Biochemist: Which surface of the target, the GlcG protein from a Dehalococcoidia bacterium, does this nanobody cover?

The target is MIEQQTLGLAEAEKAVTAMTEEASKGGRPMSMAVVDAWGNLISFARMNGASPLTARMAINKAYTAASFGIDTRNVNQWFKDAGKDVAWYDDHRLTVIHGGVAIRTKEGTLVGAIGTSGRHEDEDEALALVGKKALEDDI

The starting nanobody is EVKLVESGGGLVQPGGSLRLSCAASGSTFSKLAVGWYRQTPGKQRDLVADIDSDGDIYYGDSVKGRFTISRDNTKNTVYLQMNSLKPEDTAVYYCYGSLGFSNHYWGQGTQVTVSS

Predicted complex (target, then binder):
């Protein structure tokens, strides 16, 4: 029997609220997802007008960051450096597009991830980092 | 600081056309995501269209096929060509710019009225 620390609903909703508030200040509508340590969806928001693709991409970016334990920017770089293709993992949910952010405790334990989609991938990542920042006192 | 000034609003008949312009001050225009919102009294502002710094374009569903957004980075200007105007398009149109989530800029607005 093993124990695994993970984000819960309270942390996930706190992050989604912070990201929704920030994204609502202007720009394209976006989708935001928070997953647990195993990549399972805890909380999700789709702003009015965000396309169905943004919803899937936000969830997939969060899933990918949790699965690899690193931000999707760094997953992308790893595949480039290794000369490998993410499609070889045979998991259509995996994506190397920026906007997935791994959430770790100060001790380094992976507890979940955040994913966002709706704008340029660097802006998606910046919004995910707003969500991560909102949890800094909880992790 | 970025300042945004709209022009080109006015009164037009249904089926008519208008072209809105938004002039931006400052050397960072080419890095902005820029676009247009509209607002009717008592309602929230709606995103009409935007164009990001890479030239990727978004249109709200109610204006697709009728409105065209473009930008000219040499003139620091964003344009909205509005064709096939309907009474429902009547609103104050606001120019909007963003350098990311910390830097949002709004114009003062220009009235567009579509009325027979």
């Amino acid at each position: 029997m093993i124990e695994q620390q993970t984000l819960g609903l309270a942390e996930a909703e706190k992050a989604v609220t912070a990201m929704t508030e920030e994204a609502s200040k202007g720009g394209r509508p976006m989708s935001m997802a928070v997953v647990d340590a195993w990549g399972n969806l805890i909380s999700f928001a789709r702003m009015n007008g965000a396309s169905p693709l943004t919803a899937r991409m936000a969830i997939n970016k969060a899933y990918t960051a949790a699965s690899f334990g690193i931000d999707t920017r760094n997953v992308n770089q790893w595949f480039k450096d290794a000369g490998k293709d993410v499609a070889w993992y045979d998991d259509h949910r995996l994506t190397v597009i920026h906007g997935g952010v791994a959430i770790r405790t100060k001790e380094g334990t992976l507890v979940g991830a955040i994913g966002t989609s709706g704008r340029h991938e660097d802006e998606d990542e910046a919004l995910a980092l707003v969500g991560k920042k909102a949890l800094e006192d909880d992790i | 600081e970025v300042k945004l000034v709209e022009s080109g609003g006015g009164l037009v008949q249904p089926g008519g056309s208008l072209r809105l312009s938004c002039a931006a001050s400052g050397s960072t225009f080419s890095k902005l995501a820029v676009g247009w919102y509209r607002q009717t009294p008592g309602k929230q502002r709606d995103l009409v269209a935007d164009i990001d710094s890479d030239g990727d374009i978004y249109y709200g569903d109610s204006v697709k096929g009728r409105f065209t957004i473009s930008r000219d980075n040499t003139k620091n200007t964003v344009y909205l060509q509005m064709n096939s105007l309907k009474p429902e398009d009547t609103a104050v149109y606001y120019c909007y710019g963003s350098l990311g989530f910390s830097n949002h800029y709004w114009g003062q607005g220009t009235q567009v009225t579509v009325s027979s």

Structural biologist: The site of interest spans two helices and neighbouring loops, though the starting nanobody has no reliable placement. All structures and binding effects here are predicted, not measured. Numbering runs sequentially along each chain, without an antibody scheme.

Biochemist: What about asparagine in place of Phe101 and arginine in place of Ser102, in the binder's CDR3 loop?

Structural biologist: Predicted binding is about the same, so the starting design remains the current lead. Neither version is placed well enough to assign contacts.

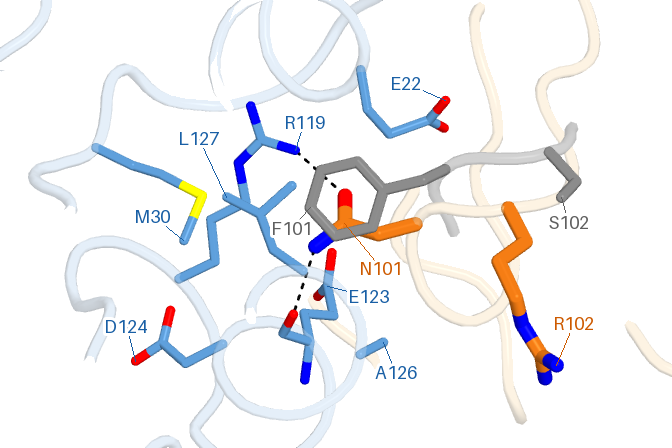
Asparagine in place of Phe101 and arginine in place of Ser102, with old side chains gray, new ones orange, and target residues including Glu22 and Glu123 blue. In every panel, a dashed line is a polar contact in that particular model; only those that persist from model to model count as bonds in the text.

Biochemist: And asparagine in place of Gly100, with arginine in place of Phe101?

Structural biologist: This mutant is predicted to bind worse and is dropped. Its position is also uncertain, so contacts cannot say why.

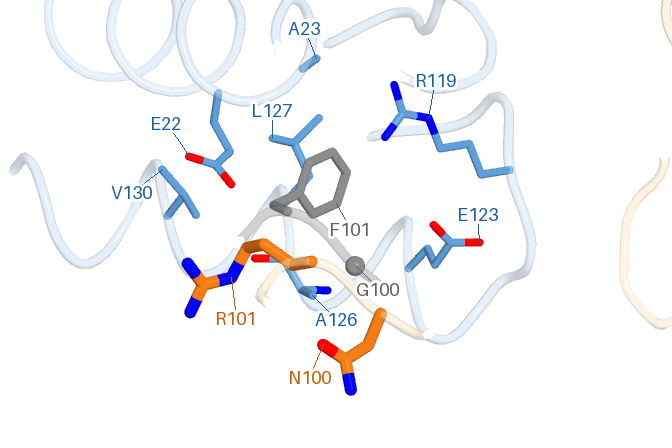
Asparagine in place of Gly100 and arginine in place of Phe101, with target Glu22, Arg119 and Glu123.

Biochemist: In CDR2, what about phenylalanine in place of Asp54 and tryptophan in place of Tyr58?

Structural biologist: Together they are predicted to boost binding greatly, and both are kept. The nanobody now has a defined position, with Phe54 against target His120 and Trp58 against target Arg28 and Pro29. Broad rings plausibly suit those side chains, though neither mutation can be credited alone.

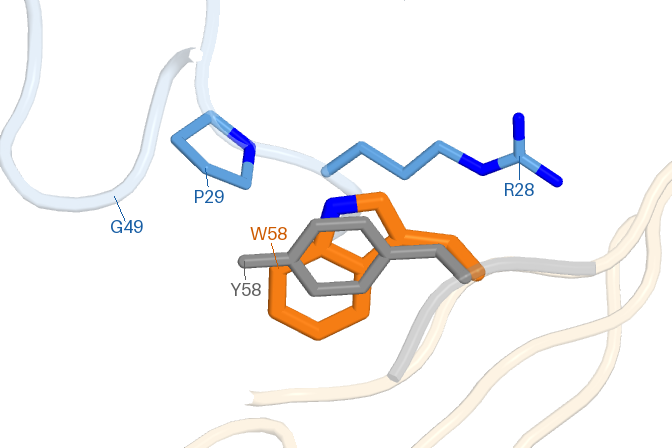
Tryptophan in place of Tyr58, with target Arg28, Pro29 and Gly49.

Biochemist: Threonine in place of Tyr96 and tryptophan in place of His104, in CDR3?

Structural biologist: That is expected to be a much weaker binder than the current lead. Tyr96 rests on target Gly26, whereas threonine makes no lasting contact. Position 104 shifts from target Lys25 to Gly26 and Gly27, apparently without making up the loss.

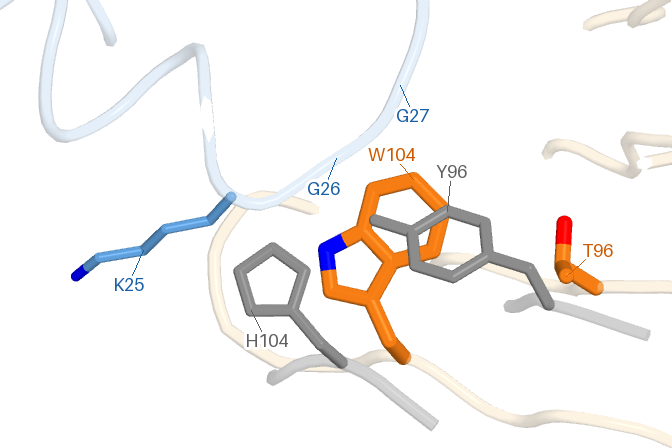
Threonine in place of Tyr96 and tryptophan in place of His104, with target Lys25, Gly26 and Gly27.

Biochemist: Glutamate in place of Ile57, glutamine in place of Trp58 and alanine in place of Tyr96?

Structural biologist: The mutant is predicted to bind far worse, and its placement becomes uncertain. Ile57 only grazes target Arg28, so losing the two rings that cover target Gly26, Arg28 and Pro29 seems the likelier cause.

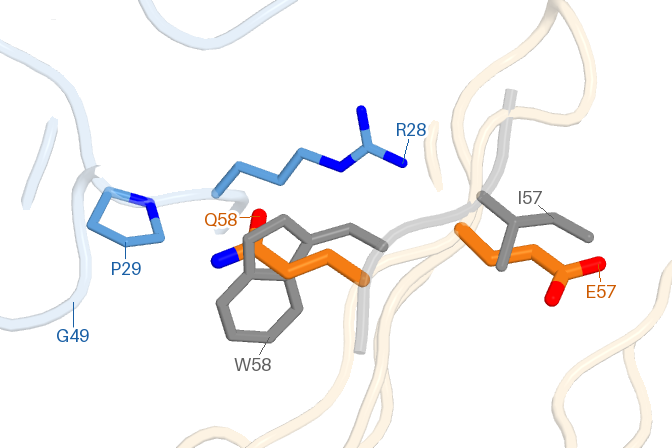
Glutamate in place of Ile57 and glutamine in place of Trp58, with target Arg28 and Pro29.

Biochemist: How about serine in place of Ala33 in CDR1, glutamine in place of Ile57 and glutamate in place of Leu99?

Structural biologist: This one is predicted to bind better and becomes the current lead. The contacts hardly explain it. Ser33 gains a faint touch on target Glu123, position 57 still grazes target Arg28, and position 99 has no stable contact either way. Binder Phe101 even loses target Met30.

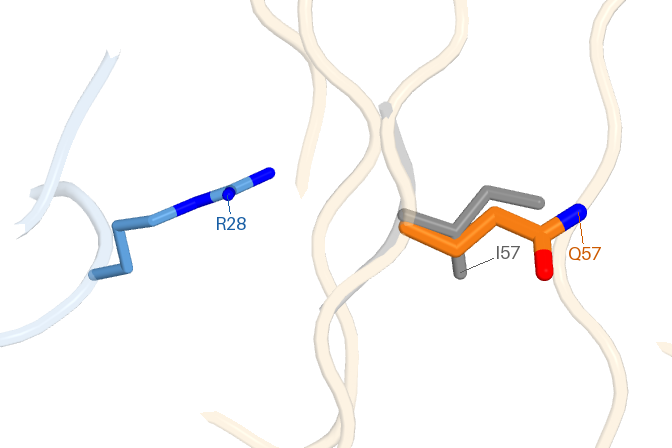
Glutamine in place of Ile57, with target Arg28.

Biochemist: Serine in place of Asp56 and aspartate in place of Tyr96?

Structural biologist: They are predicted to diminish binding sharply. Serine still hydrogen-bonds to target Arg28 but, being neutral, loses the salt bridge. Position 96 lets go of target Gly26, and a new contact between Phe101 and target Ala23 seems insufficient compensation.

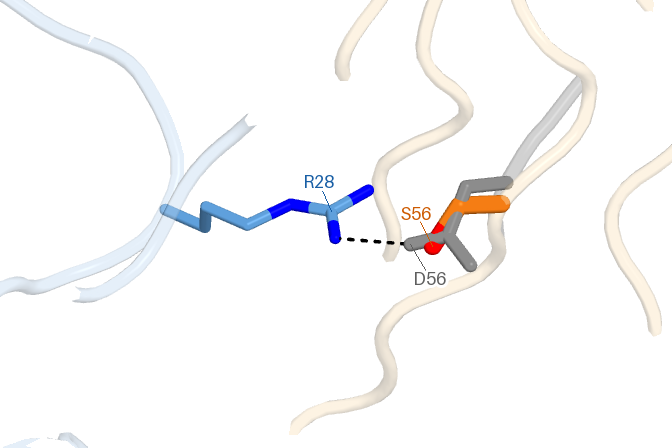
Serine in place of Asp56, with target Arg28.

Biochemist: What happens with proline in place of Ser53 and arginine in place of His104?

Structural biologist: The mutant is expected to be a stronger binder and takes over as the current lead. Arginine keeps histidine's contact with target Lys25 and adds a salt bridge to target Glu22, plus a hydrogen bond to its backbone. That probably explains the gain, although position 53, without a lasting contact before or after, might help by shaping CDR2.

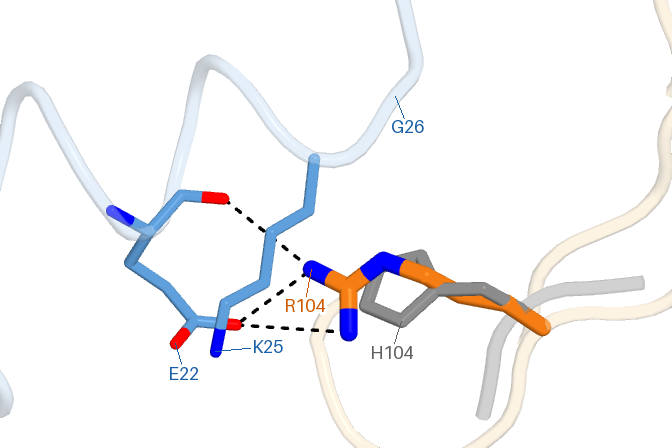
Arginine in place of His104, with target Glu22, Lys25 and Gly26.

Biochemist: Tyrosine in place of Gln57 and asparagine in place of Arg104?

Structural biologist: This mutant is predicted to bind much worse. Position 57 merely brushes target Arg28 either way, while the short, neutral asparagine loses target Glu22 and Lys25, which suggests that arginine's reach and charge matter.

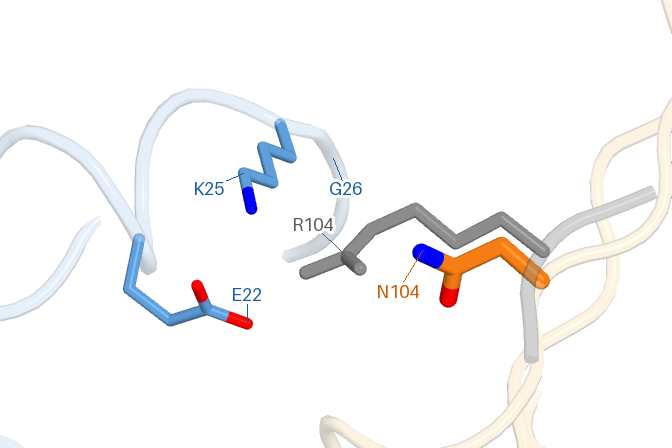
Asparagine in place of Arg104, with target Glu22 and Lys25.

Biochemist: And leucine in place of Phe54, arginine in place of Tyr96 and glycine in place of Arg104?

Structural biologist: A weaker binder is expected. Leucine only skims target His120, and glycine gives up all of Arg104's contacts. Arg96 stays on target Gly26 and hydrogen-bonds to the target's Lys25 backbone, while Phe101 regains target Met30, perhaps softening the loss.

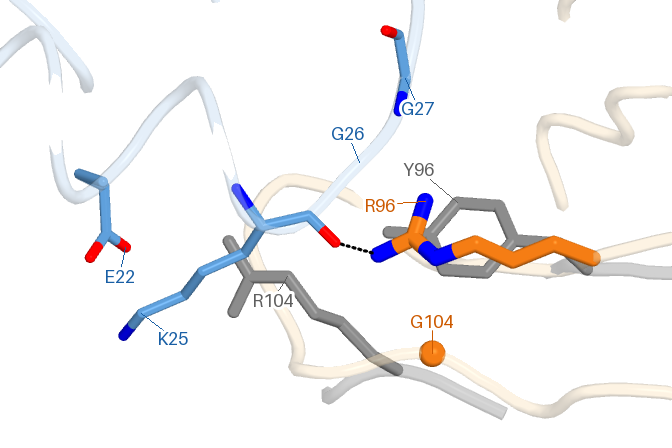
Arginine in place of Tyr96 and glycine in place of Arg104, with target Glu22, Lys25 and Gly26.

Biochemist: Methionine in place of Tyr96 and leucine in place of Phe101?

Structural biologist: These are predicted to diminish binding greatly. Methionine retains target Gly26. Phe101, however, spans target Glu22, Arg119, Glu123, Ala126 and Leu127, and leucine loses Arg119 and Leu127, suggesting it is too small for this patch. Binder Leu47 also leaves target Arg28.

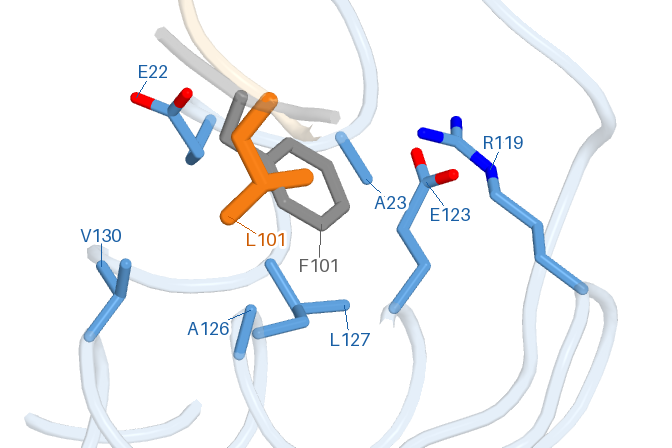
Leucine in place of Phe101, with target Glu22, Arg119, Glu123, Ala126 and Leu127.

Biochemist: What about histidine in place of Ile51 and leucine in place of Phe54?

Structural biologist: That mutant is predicted to bind worse. Position 51 loses its light touch on target Arg28, and binder Leu47 parts from that arginine too. Leucine still lies against target His120 here, so the cause is unclear.

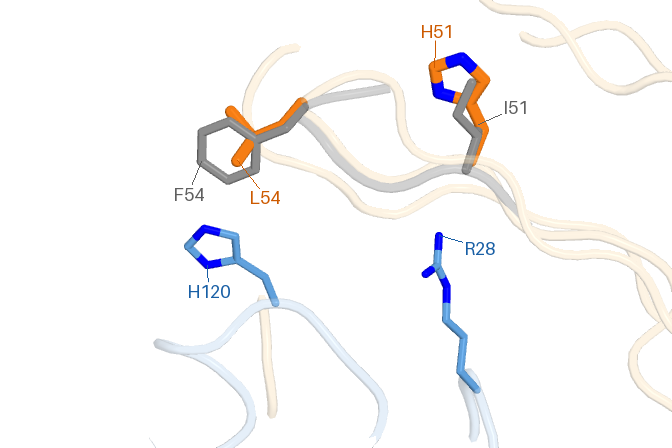
Histidine in place of Ile51 and leucine in place of Phe54, with target Arg28 and His120.

Biochemist: Leucine in place of Phe101, with methionine in place of Arg104?

Structural biologist: It is expected to be a far weaker binder. Leucine misses target Arg119 and Glu123, and uncharged methionine trades target Glu22 and Lys25 for Gly26. Binder Leu47 and Tyr96 also lose their contacts with the target loop, suggesting wider disruption.

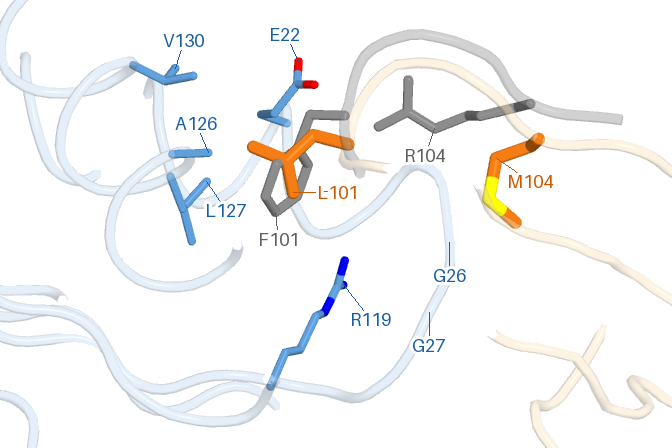
Leucine in place of Phe101 and methionine in place of Arg104, with target Glu22, Gly26 and Arg119.

Biochemist: Proline in place of Phe54 and tyrosine in place of Phe101?

Structural biologist: The pair is predicted to diminish binding. Tyrosine keeps phenylalanine's contacts and adds a hydrogen bond to the target's Glu123 backbone. Proline scarcely reaches target His120, making it the likelier cause.

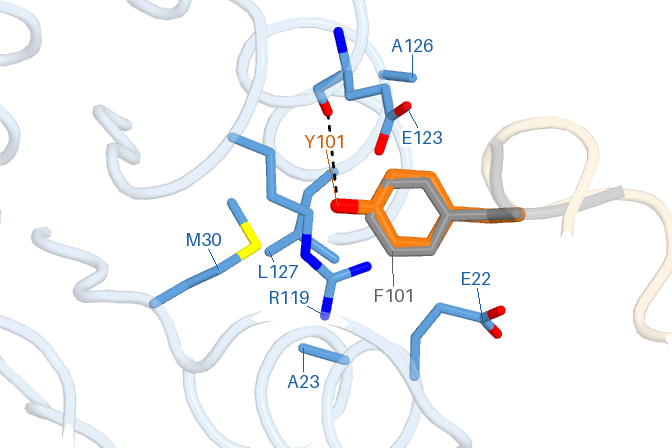
Tyrosine in place of Phe101, with target Glu22, Arg119 and Glu123.

Biochemist: How about glutamate in place of both Asp50 and Trp58?

Structural biologist: The mutant is predicted to bind far worse and has no dependable placement. In the current lead, Asp50 forms a salt bridge with target Arg28 and hydrogen-bonds to its backbone, while Trp58 covers it and target Pro29. Extra negative charge apparently cannot replace that fit.

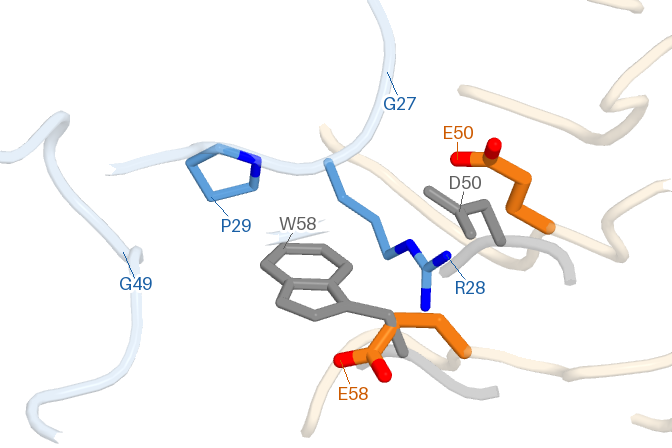
Glutamate in place of Asp50 and Trp58, with target Arg28 and Pro29.

Biochemist: Threonine in place of Asp52, tyrosine in place of Phe54 and asparagine in place of Gln57?

Structural biologist: A much weaker binder is expected. Tyrosine still meets target His120, and positions 52 and 57 still graze target Arg28. Only Asp52's faint touch on that histidine disappears, so the contacts leave the drop largely unexplained.

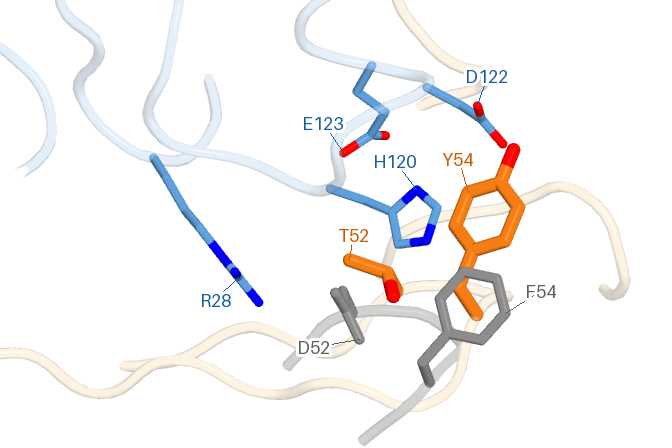
Threonine in place of Asp52 and tyrosine in place of Phe54, with target Arg28 and His120.

Biochemist: Which design comes out best?

Structural biologist: The one carrying Ser33, Pro53, Phe54, Gln57, Trp58, Glu99 and Arg104. It is predicted to bind far better than the start, with moderate confidence in its interface.

Its sequence is EVKLVESGGGLVQPGGSLRLSCAASGSTFSKLSVGWYRQTPGKQRDLVADIDPFGDQWYGDSVKGRFTISRDNTKNTVYLQMNSLKPEDTAVYYCYGSEGFSNRYWGQGTQVTVSS

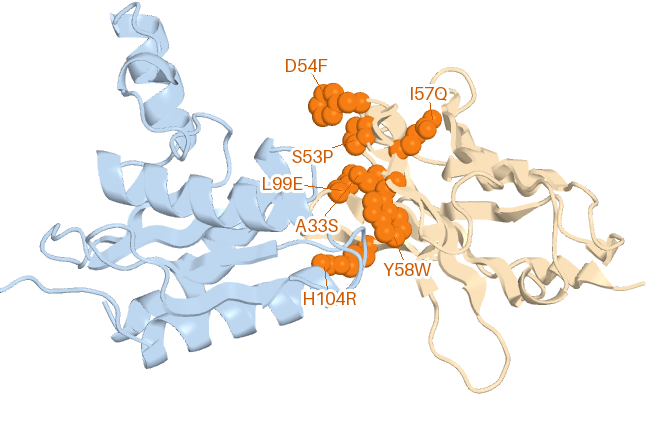
The final complex, with the target pale blue, the binder pale orange and side chains that differ from the start as orange spheres.

Biochemist: So what does this target want from a binder?

Structural biologist: The predictions favor surrounding target Arg28 with the binder's acidic Asp50 and Asp56, broad Trp58 and hydrophobic Leu47. Beside it, Tyr96 covers target Gly26, and framework Tyr37 hydrogen-bonds to the target's Gly27 backbone. They also favor phenylalanine at 54 against target His120, an aromatic ring at 101 across the helices, and a long, positive arginine at 104 for target Glu22.

Because the mutations come in groups, individual roles remain inferences. Still, the predictions argue against replacing those rings with smaller side chains, removing the salt bridges, or trading packing around target Arg28 for more negative charge.